Mutating a nanobody against a DUF7674 domain-containing protein

The target, a DUF7674 domain-containing protein from Hyphomicrobiales: MISKNDMFDPMLAACPTFVPAWRAFLNHWEDSKEGLPYYLALQDLAHHLVEQLHAGETKHFEVVFDVVERWHCEGDQYVKEAATIGLLEGIQNVSLNRGIDPRRFEFWLKSESKRWWETLNRFWNGEDIPN

The starting nanobody, numbered sequentially along its chain: QVQLVESGGGLVQAGDSLRLSCAASGRTDDLIAMGWFRQAPGKERERVASIRMLFGTTDYADSVKGRFTISRDNAKRTLYLQMNTLKPEDTAVYYCAALSWDKPSYWGQGTQVTVSS

All structures and binding effects described here were predicted by a model, and none was measured in an experiment.

1. The first design combined A33M in CDR1 with L99W in CDR3. The binder's A33 lay against target W124, and its L99 against target F123. The design was predicted to underperform the starting nanobody by a wide margin, and the model could not place it reliably. Both replacements are bulkier, so crowding against these aromatic rings is plausible, though either mutation could have been responsible.

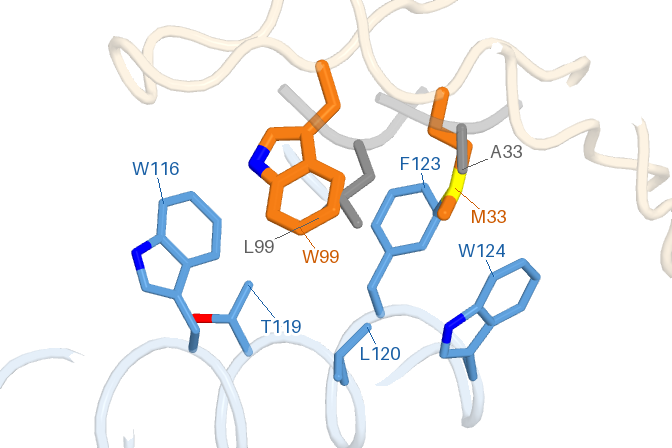
L99W and A33M near target W116, F123 and W124, with old side chains in gray, new ones in orange and target residues in blue. Each close-up shows one of several predicted models, with close polar atoms joined by dashes; the discussion ignores those that don't recur across predictions.

2. D102S changed a CDR3 aspartate that had no consistent contact with the target. Per the model, it probably left affinity about the same. The serine found no steady partner either, suggesting that the charge here mattered little. Binder F37 lost its contact with target F123, and the mutation was not kept.

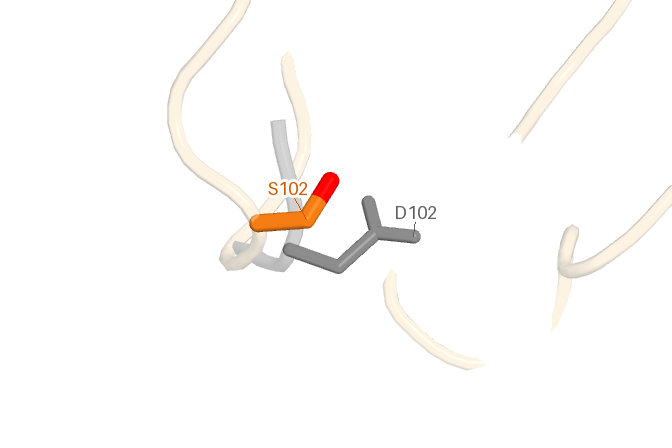
D102S, with no target residue close enough to be drawn.

3. T57M and L99E replaced a CDR2 threonine resting on target Y39 and the leucine on target F123. The change seemed to hurt predicted binding badly, leaving no dependable docking arrangement. A carboxylate is a poor substitute for leucine against a phenyl ring, although the methionine may also have contributed.

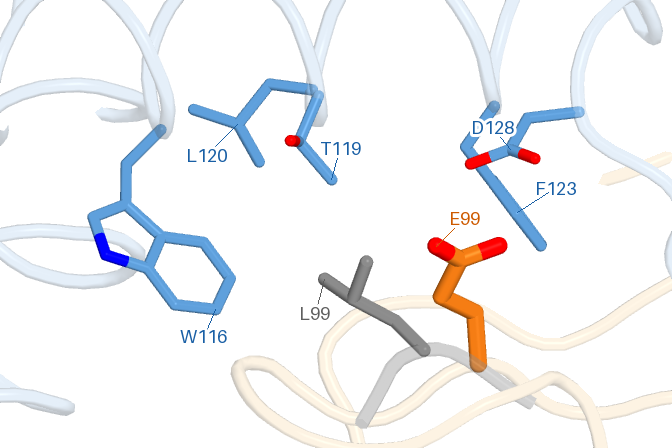
L99E with target W116, T119, L120, F123 and D128.

4. L31F, L99R and S105G came together. In the binder, L31 grazed target E81, L99 met target F123, and S105 touched F123 while hydrogen-bonding to target D128. The trio made predicted binding much weaker, with no settled pose. Putting a charge at 99 and removing the hydroxyl at 105 could each have been costly.

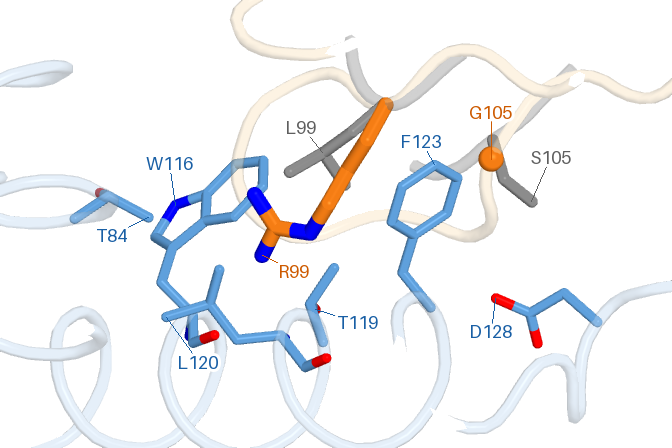
L99R and S105G, laid onto the earlier design's pose, with target W116, F123 and D128.

5. The next design carried D29H, S50D and R52S. Binder D29 only brushed target Q77. In CDR2, S50 sat against target W124, while R52 lay along target I85 and W124 and formed a salt bridge with target E89. The substitutions sharply reduced predicted affinity, and the complex could not be modelled with confidence. Removing the arginine and adding an acid nearby may have spoiled the electrostatic match with E89.

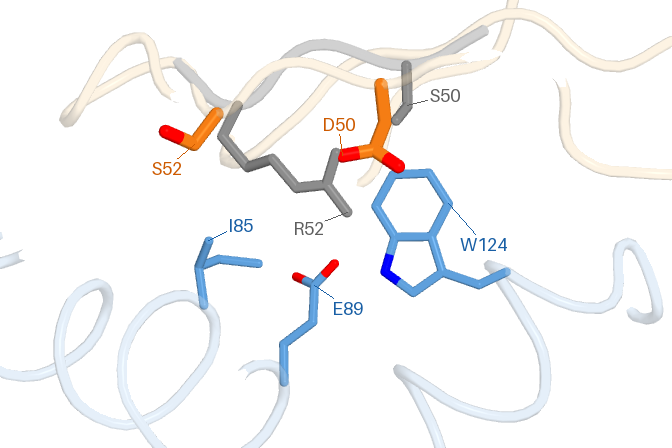
R52S and S50D with target I85, E89 and W124.

6. L99I alone exchanged the leucine on target F123 for its isomer. This variant's computed binding was far weaker than that of the starting nanobody, still the best design so far, and no convincing pose emerged. Isoleucine is similarly hydrophobic but branches next to the backbone, so the site probably depended on leucine's shape as well as its nonpolar character.

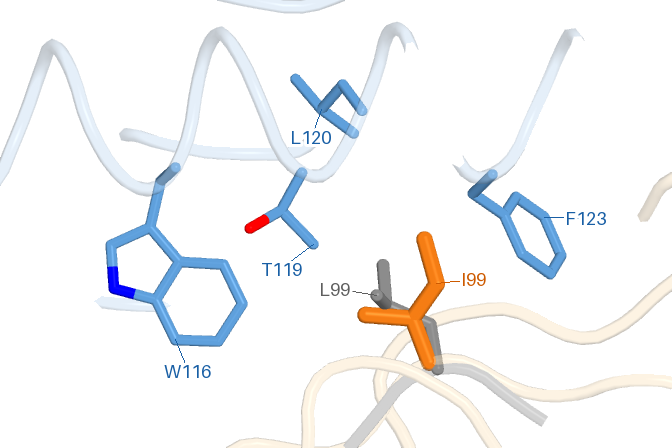
L99I with target W116, T119, L120 and F123.

7. Here L99I was joined by L54K and S105N. Besides the leucine on target F123, these replaced the CDR2 leucine lying on target Y78 and E81, and the serine bonded to target D128. In the prediction, the binder fell far short of the best design so far and had no well-defined position. Since L99I did as much alone, the result said little about the other two mutations.

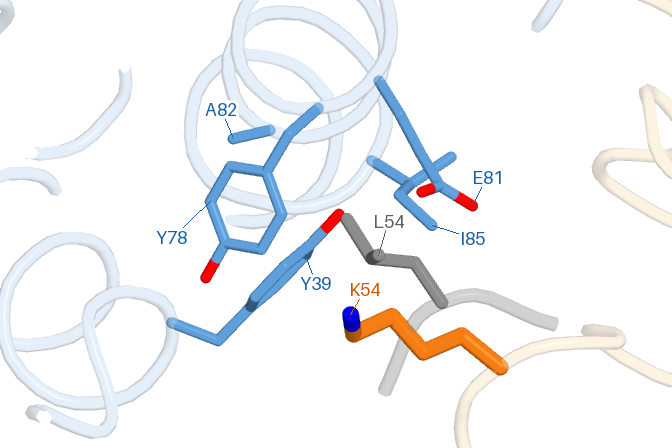
L54K with target Y39, Y78, E81, A82 and I85.

8. A33F, M34L and W101F were tried together. Binder A33 contacted target W124, M34 just reached it, and W101 in CDR3 lay across target K80, E81 and W116. According to the model, the set probably lowered affinity a great deal, and the docking was uncertain. As in the first design, a large side chain at 33 may have crowded W124, but neither design tested that separately.

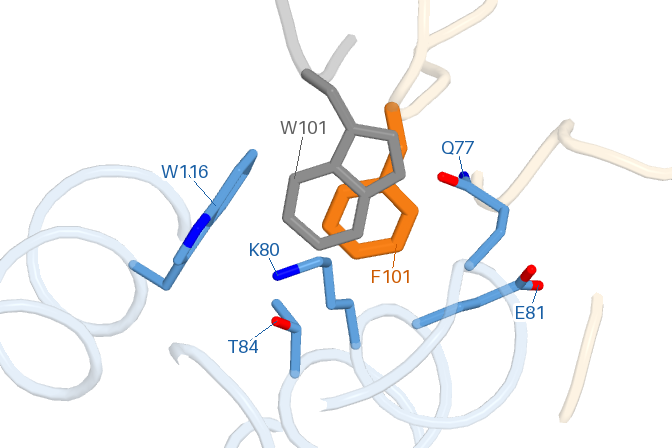
W101F with target Q77, K80, E81, T84 and W116.

9. S50T, L99E and S105N altered binder residues facing target W124, F123 and, in the case of S105, also D128. The changes seemed very damaging to predicted binding, and the model found no trustworthy pose. Loss of L99 was the likeliest cause, given that even isoleucine could not stand in for it.

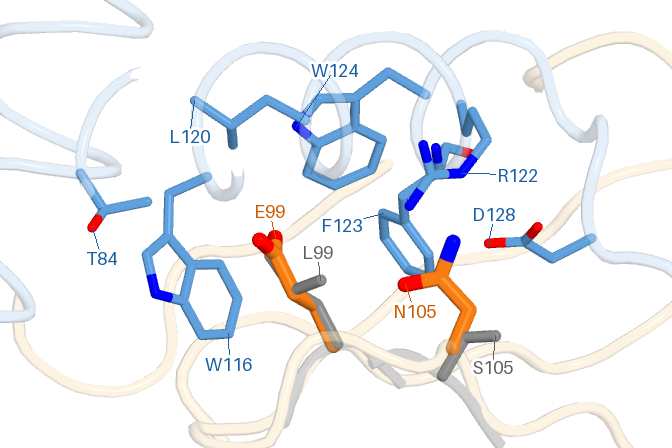
L99E and S105N, laid onto the earlier design's pose, with target W116, F123, W124 and D128.

10. W101L and K103G both fell in CDR3, where the tryptophan covered target K80, E81 and W116 and the lysine had no lasting contact. The pair made predicted binding stronger, and this became the best design so far. L101 kept K80 and E81 and traded W116 for target Q77, while G103 came lightly against target R115, W116 and T119. Binder I32 gained target E81, and binder F37 lost target F123. Smaller side chains may have let the loop settle better, or removing a lysine near R115 may have eased repulsion; the two effects were not separated.

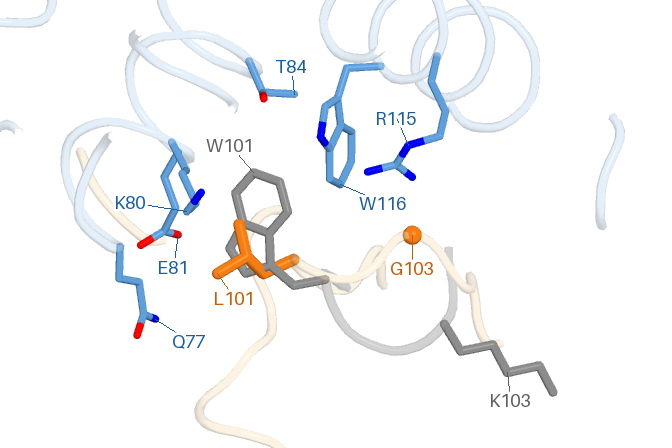
W101L and K103G with target Q77, K80, E81, R115 and W116.

11. On that new background came L54T, L101G and S105Y. Binder L54 contacted target Y78, E81 and A82, L101 contacted target Q77, K80 and E81, and S105 met target F123 and D128. The substitutions greatly reduced modelled affinity, and no reliable complex was obtained. Trimming both leucines probably stripped packing from the helix bearing E81, while tyrosine may have been too large for position 105.

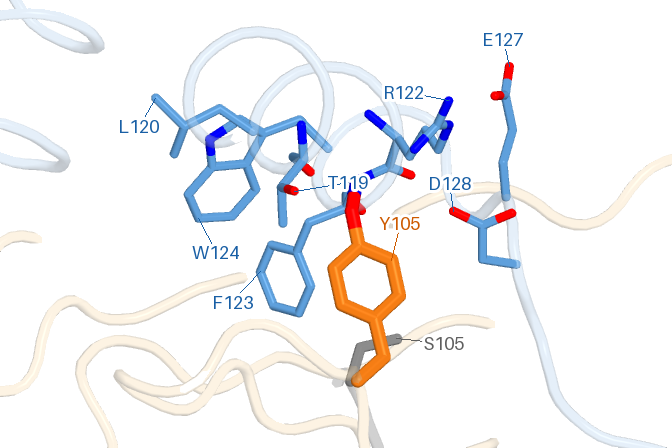
S105Y with target R122, F123, W124 and D128.

12. L54G by itself removed the side chain lying on target Y78, E81 and A82. Binding of this variant was computed to be much weaker than that of the best design so far. The glycine offered only a backbone hydrogen bond to E81. The leucine's packing against the helix therefore appeared important, although glycine may also have loosened CDR2.

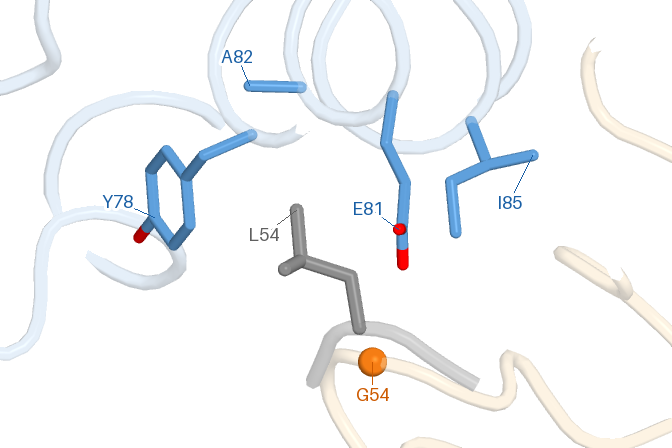
L54G with target Y78, E81, A82 and I85.

13. F55Y in CDR2 was combined with D102S and P104S in CDR3. Binder F55 nestled against target Y39, A82 and I85, D102 now skimmed target R115 and W116, and P104 had no regular partner. The design was predicted to outperform the best design so far, and all three mutations were carried forward. Y55 retained Y39 and I85, S102 made the same light contacts, and S104 stayed free, while binder R45 lost a hydrogen bond to target N131. These contacts did not explain the gain. D102S had been neutral on the starting sequence, which pointed tentatively to the other two.

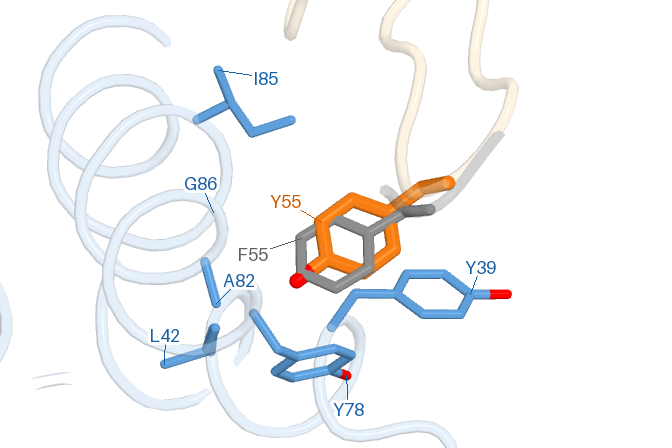
F55Y with target Y39, L42, A82, I85 and G86.

14. S50G removed the small polar side chain next to target W124. Per the model, it probably boosted affinity, and this became the best design so far. The glycine hardly reached W124; elsewhere, binder A97 gained target I129 and binder S105 lost target F123. Clearing a hydroxyl from beside the indole may have let the surfaces seat better. That would fit the poor predictions with aspartate and threonine here, though both came with other mutations.

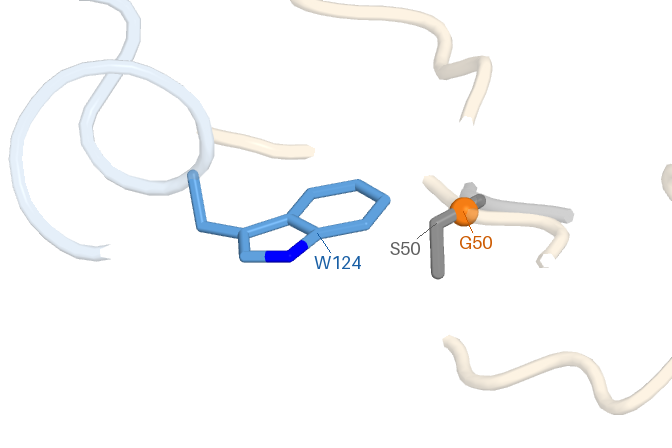
S50G beside target W124.

15. I32E put an acid in place of the CDR1 isoleucine that contacted target E81, I85 and W116. The change seemed to hurt considerably in the prediction. E32 kept only I85 and sat close to the like charge of target E89. CDR2 also rearranged its contacts: R52 lost target I85 and W124, L54 traded target Y78 for Y39, and Y55 hydrogen-bonded to the Y39 backbone. Lost hydrophobic packing, compounded by repulsion, was the likely cause.

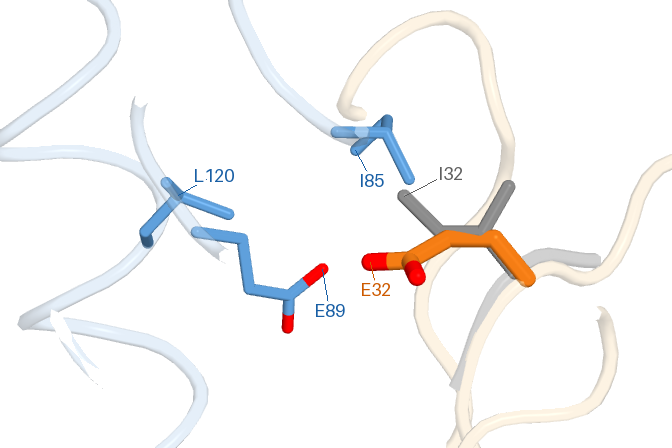
I32E, with the old binder laid onto the new pose, near target I85, E89 and L120.

16. R52Y and Y55K replaced the arginine that touched target I85 and W124 and paired with E89, and the tyrosine now resting on target Y39, A82 and I85. Together they made predicted binding far weaker. Y52 preserved the packing but offered E89 a hydrogen bond instead of a salt bridge. K55 reached only Y39, and binder L101 lost target E81. Either the missing charge pair or the missing ring at 55 could account for the drop.

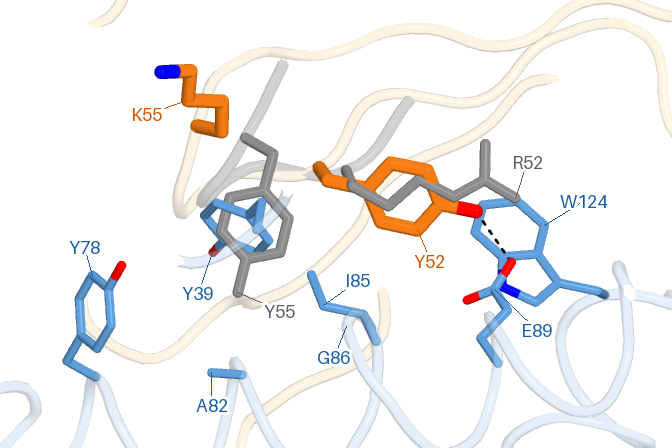
R52Y and Y55K with target Y39, A82, I85, E89 and W124.

17. The next set was I32T, S102D and S105V. Binder I32 bridged target E81, I85 and W116, S102 lightly touched target R115 and W116, and S105 hydrogen-bonded to target D128. The substitutions markedly reduced expected affinity. T32 gained a hydrogen bond to E81 but gave up I85 and W116, D102 touched what the serine had, and V105 exchanged D128 for target F123. The binder's framework lost hold too: F37 left target I129, and R45 lost its bonds to the backbone of I129 and P130. A polar residue at 32 again looked unsuitable, though losing the D128 bond may have mattered as much.

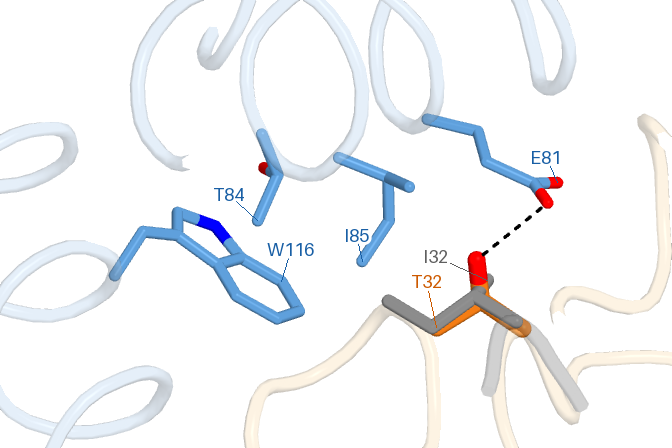
I32T with target E81, T84, I85 and W116.

18. Y55A and L99Y changed the tyrosine on target Y39, A82 and I85 and the leucine on target T119 and F123. This variant was predicted to bind far more weakly than the best design so far, and its placement was unresolved. Alanine presumably left a gap where the ring had been, and tyrosine may have fitted the leucine's site no better than the earlier replacements.

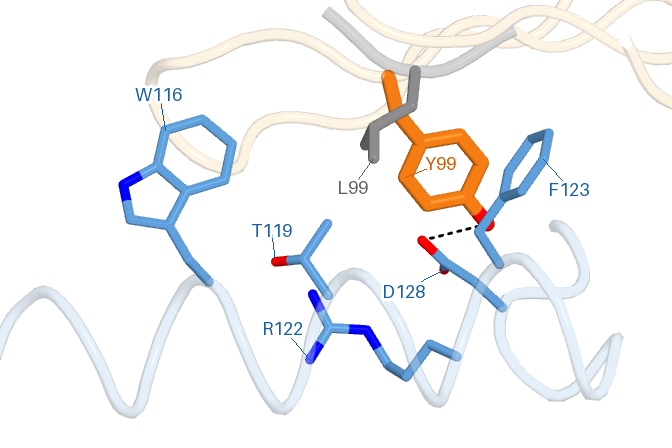
L99Y with target W116, T119, R122, F123 and D128.

The best design overall was design 14, carrying S50G, F55Y, W101L, D102S, K103G and P104S. It was predicted to bind far better than the starting nanobody, with a confidently modelled interface.

Its sequence: QVQLVESGGGLVQAGDSLRLSCAASGRTDDLIAMGWFRQAPGKERERVAGIRMLYGTTDYADSVKGRFTISRDNAKRTLYLQMNTLKPEDTAVYYCAALSLSGSSYWGQGTQVTVSS

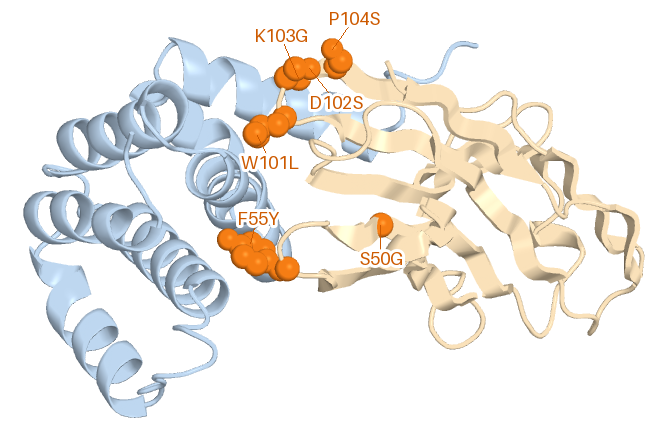
The final complex, with the target in pale blue, the binder in pale orange and the side chains that differ from the start as orange spheres.

For this target, the predictions favored well-fitted hydrophobic side chains against its helices. Single mutations gave the clearest evidence: the binder needed leucine at 99 against target T119 and F123, a nonpolar residue like isoleucine at 32 against target E81, I85 and W116, and leucine's bulk at 54 against target Y78, E81 and A82. Beside target W124, glycine was preferred at 50.

Combined mutations suggested, less firmly, keeping alanine at 33, an aromatic ring at 55 against target Y39 and I85, leucine at 101 with glycine at 103, arginine at 52 to pair with target E89, and serine at 105 to bond with target D128. Framework residues F37, R45, R47, Y95 and W107, never mutated, covered target W124 and the loop from G126 to P130.

The predictions argued against replacing L99, placing an acid at 32 near target E89, stripping the side chain from 54 and, more tentatively, adding bulk beside target W124. New hydrogen bonds did not make up for lost packing in these designs.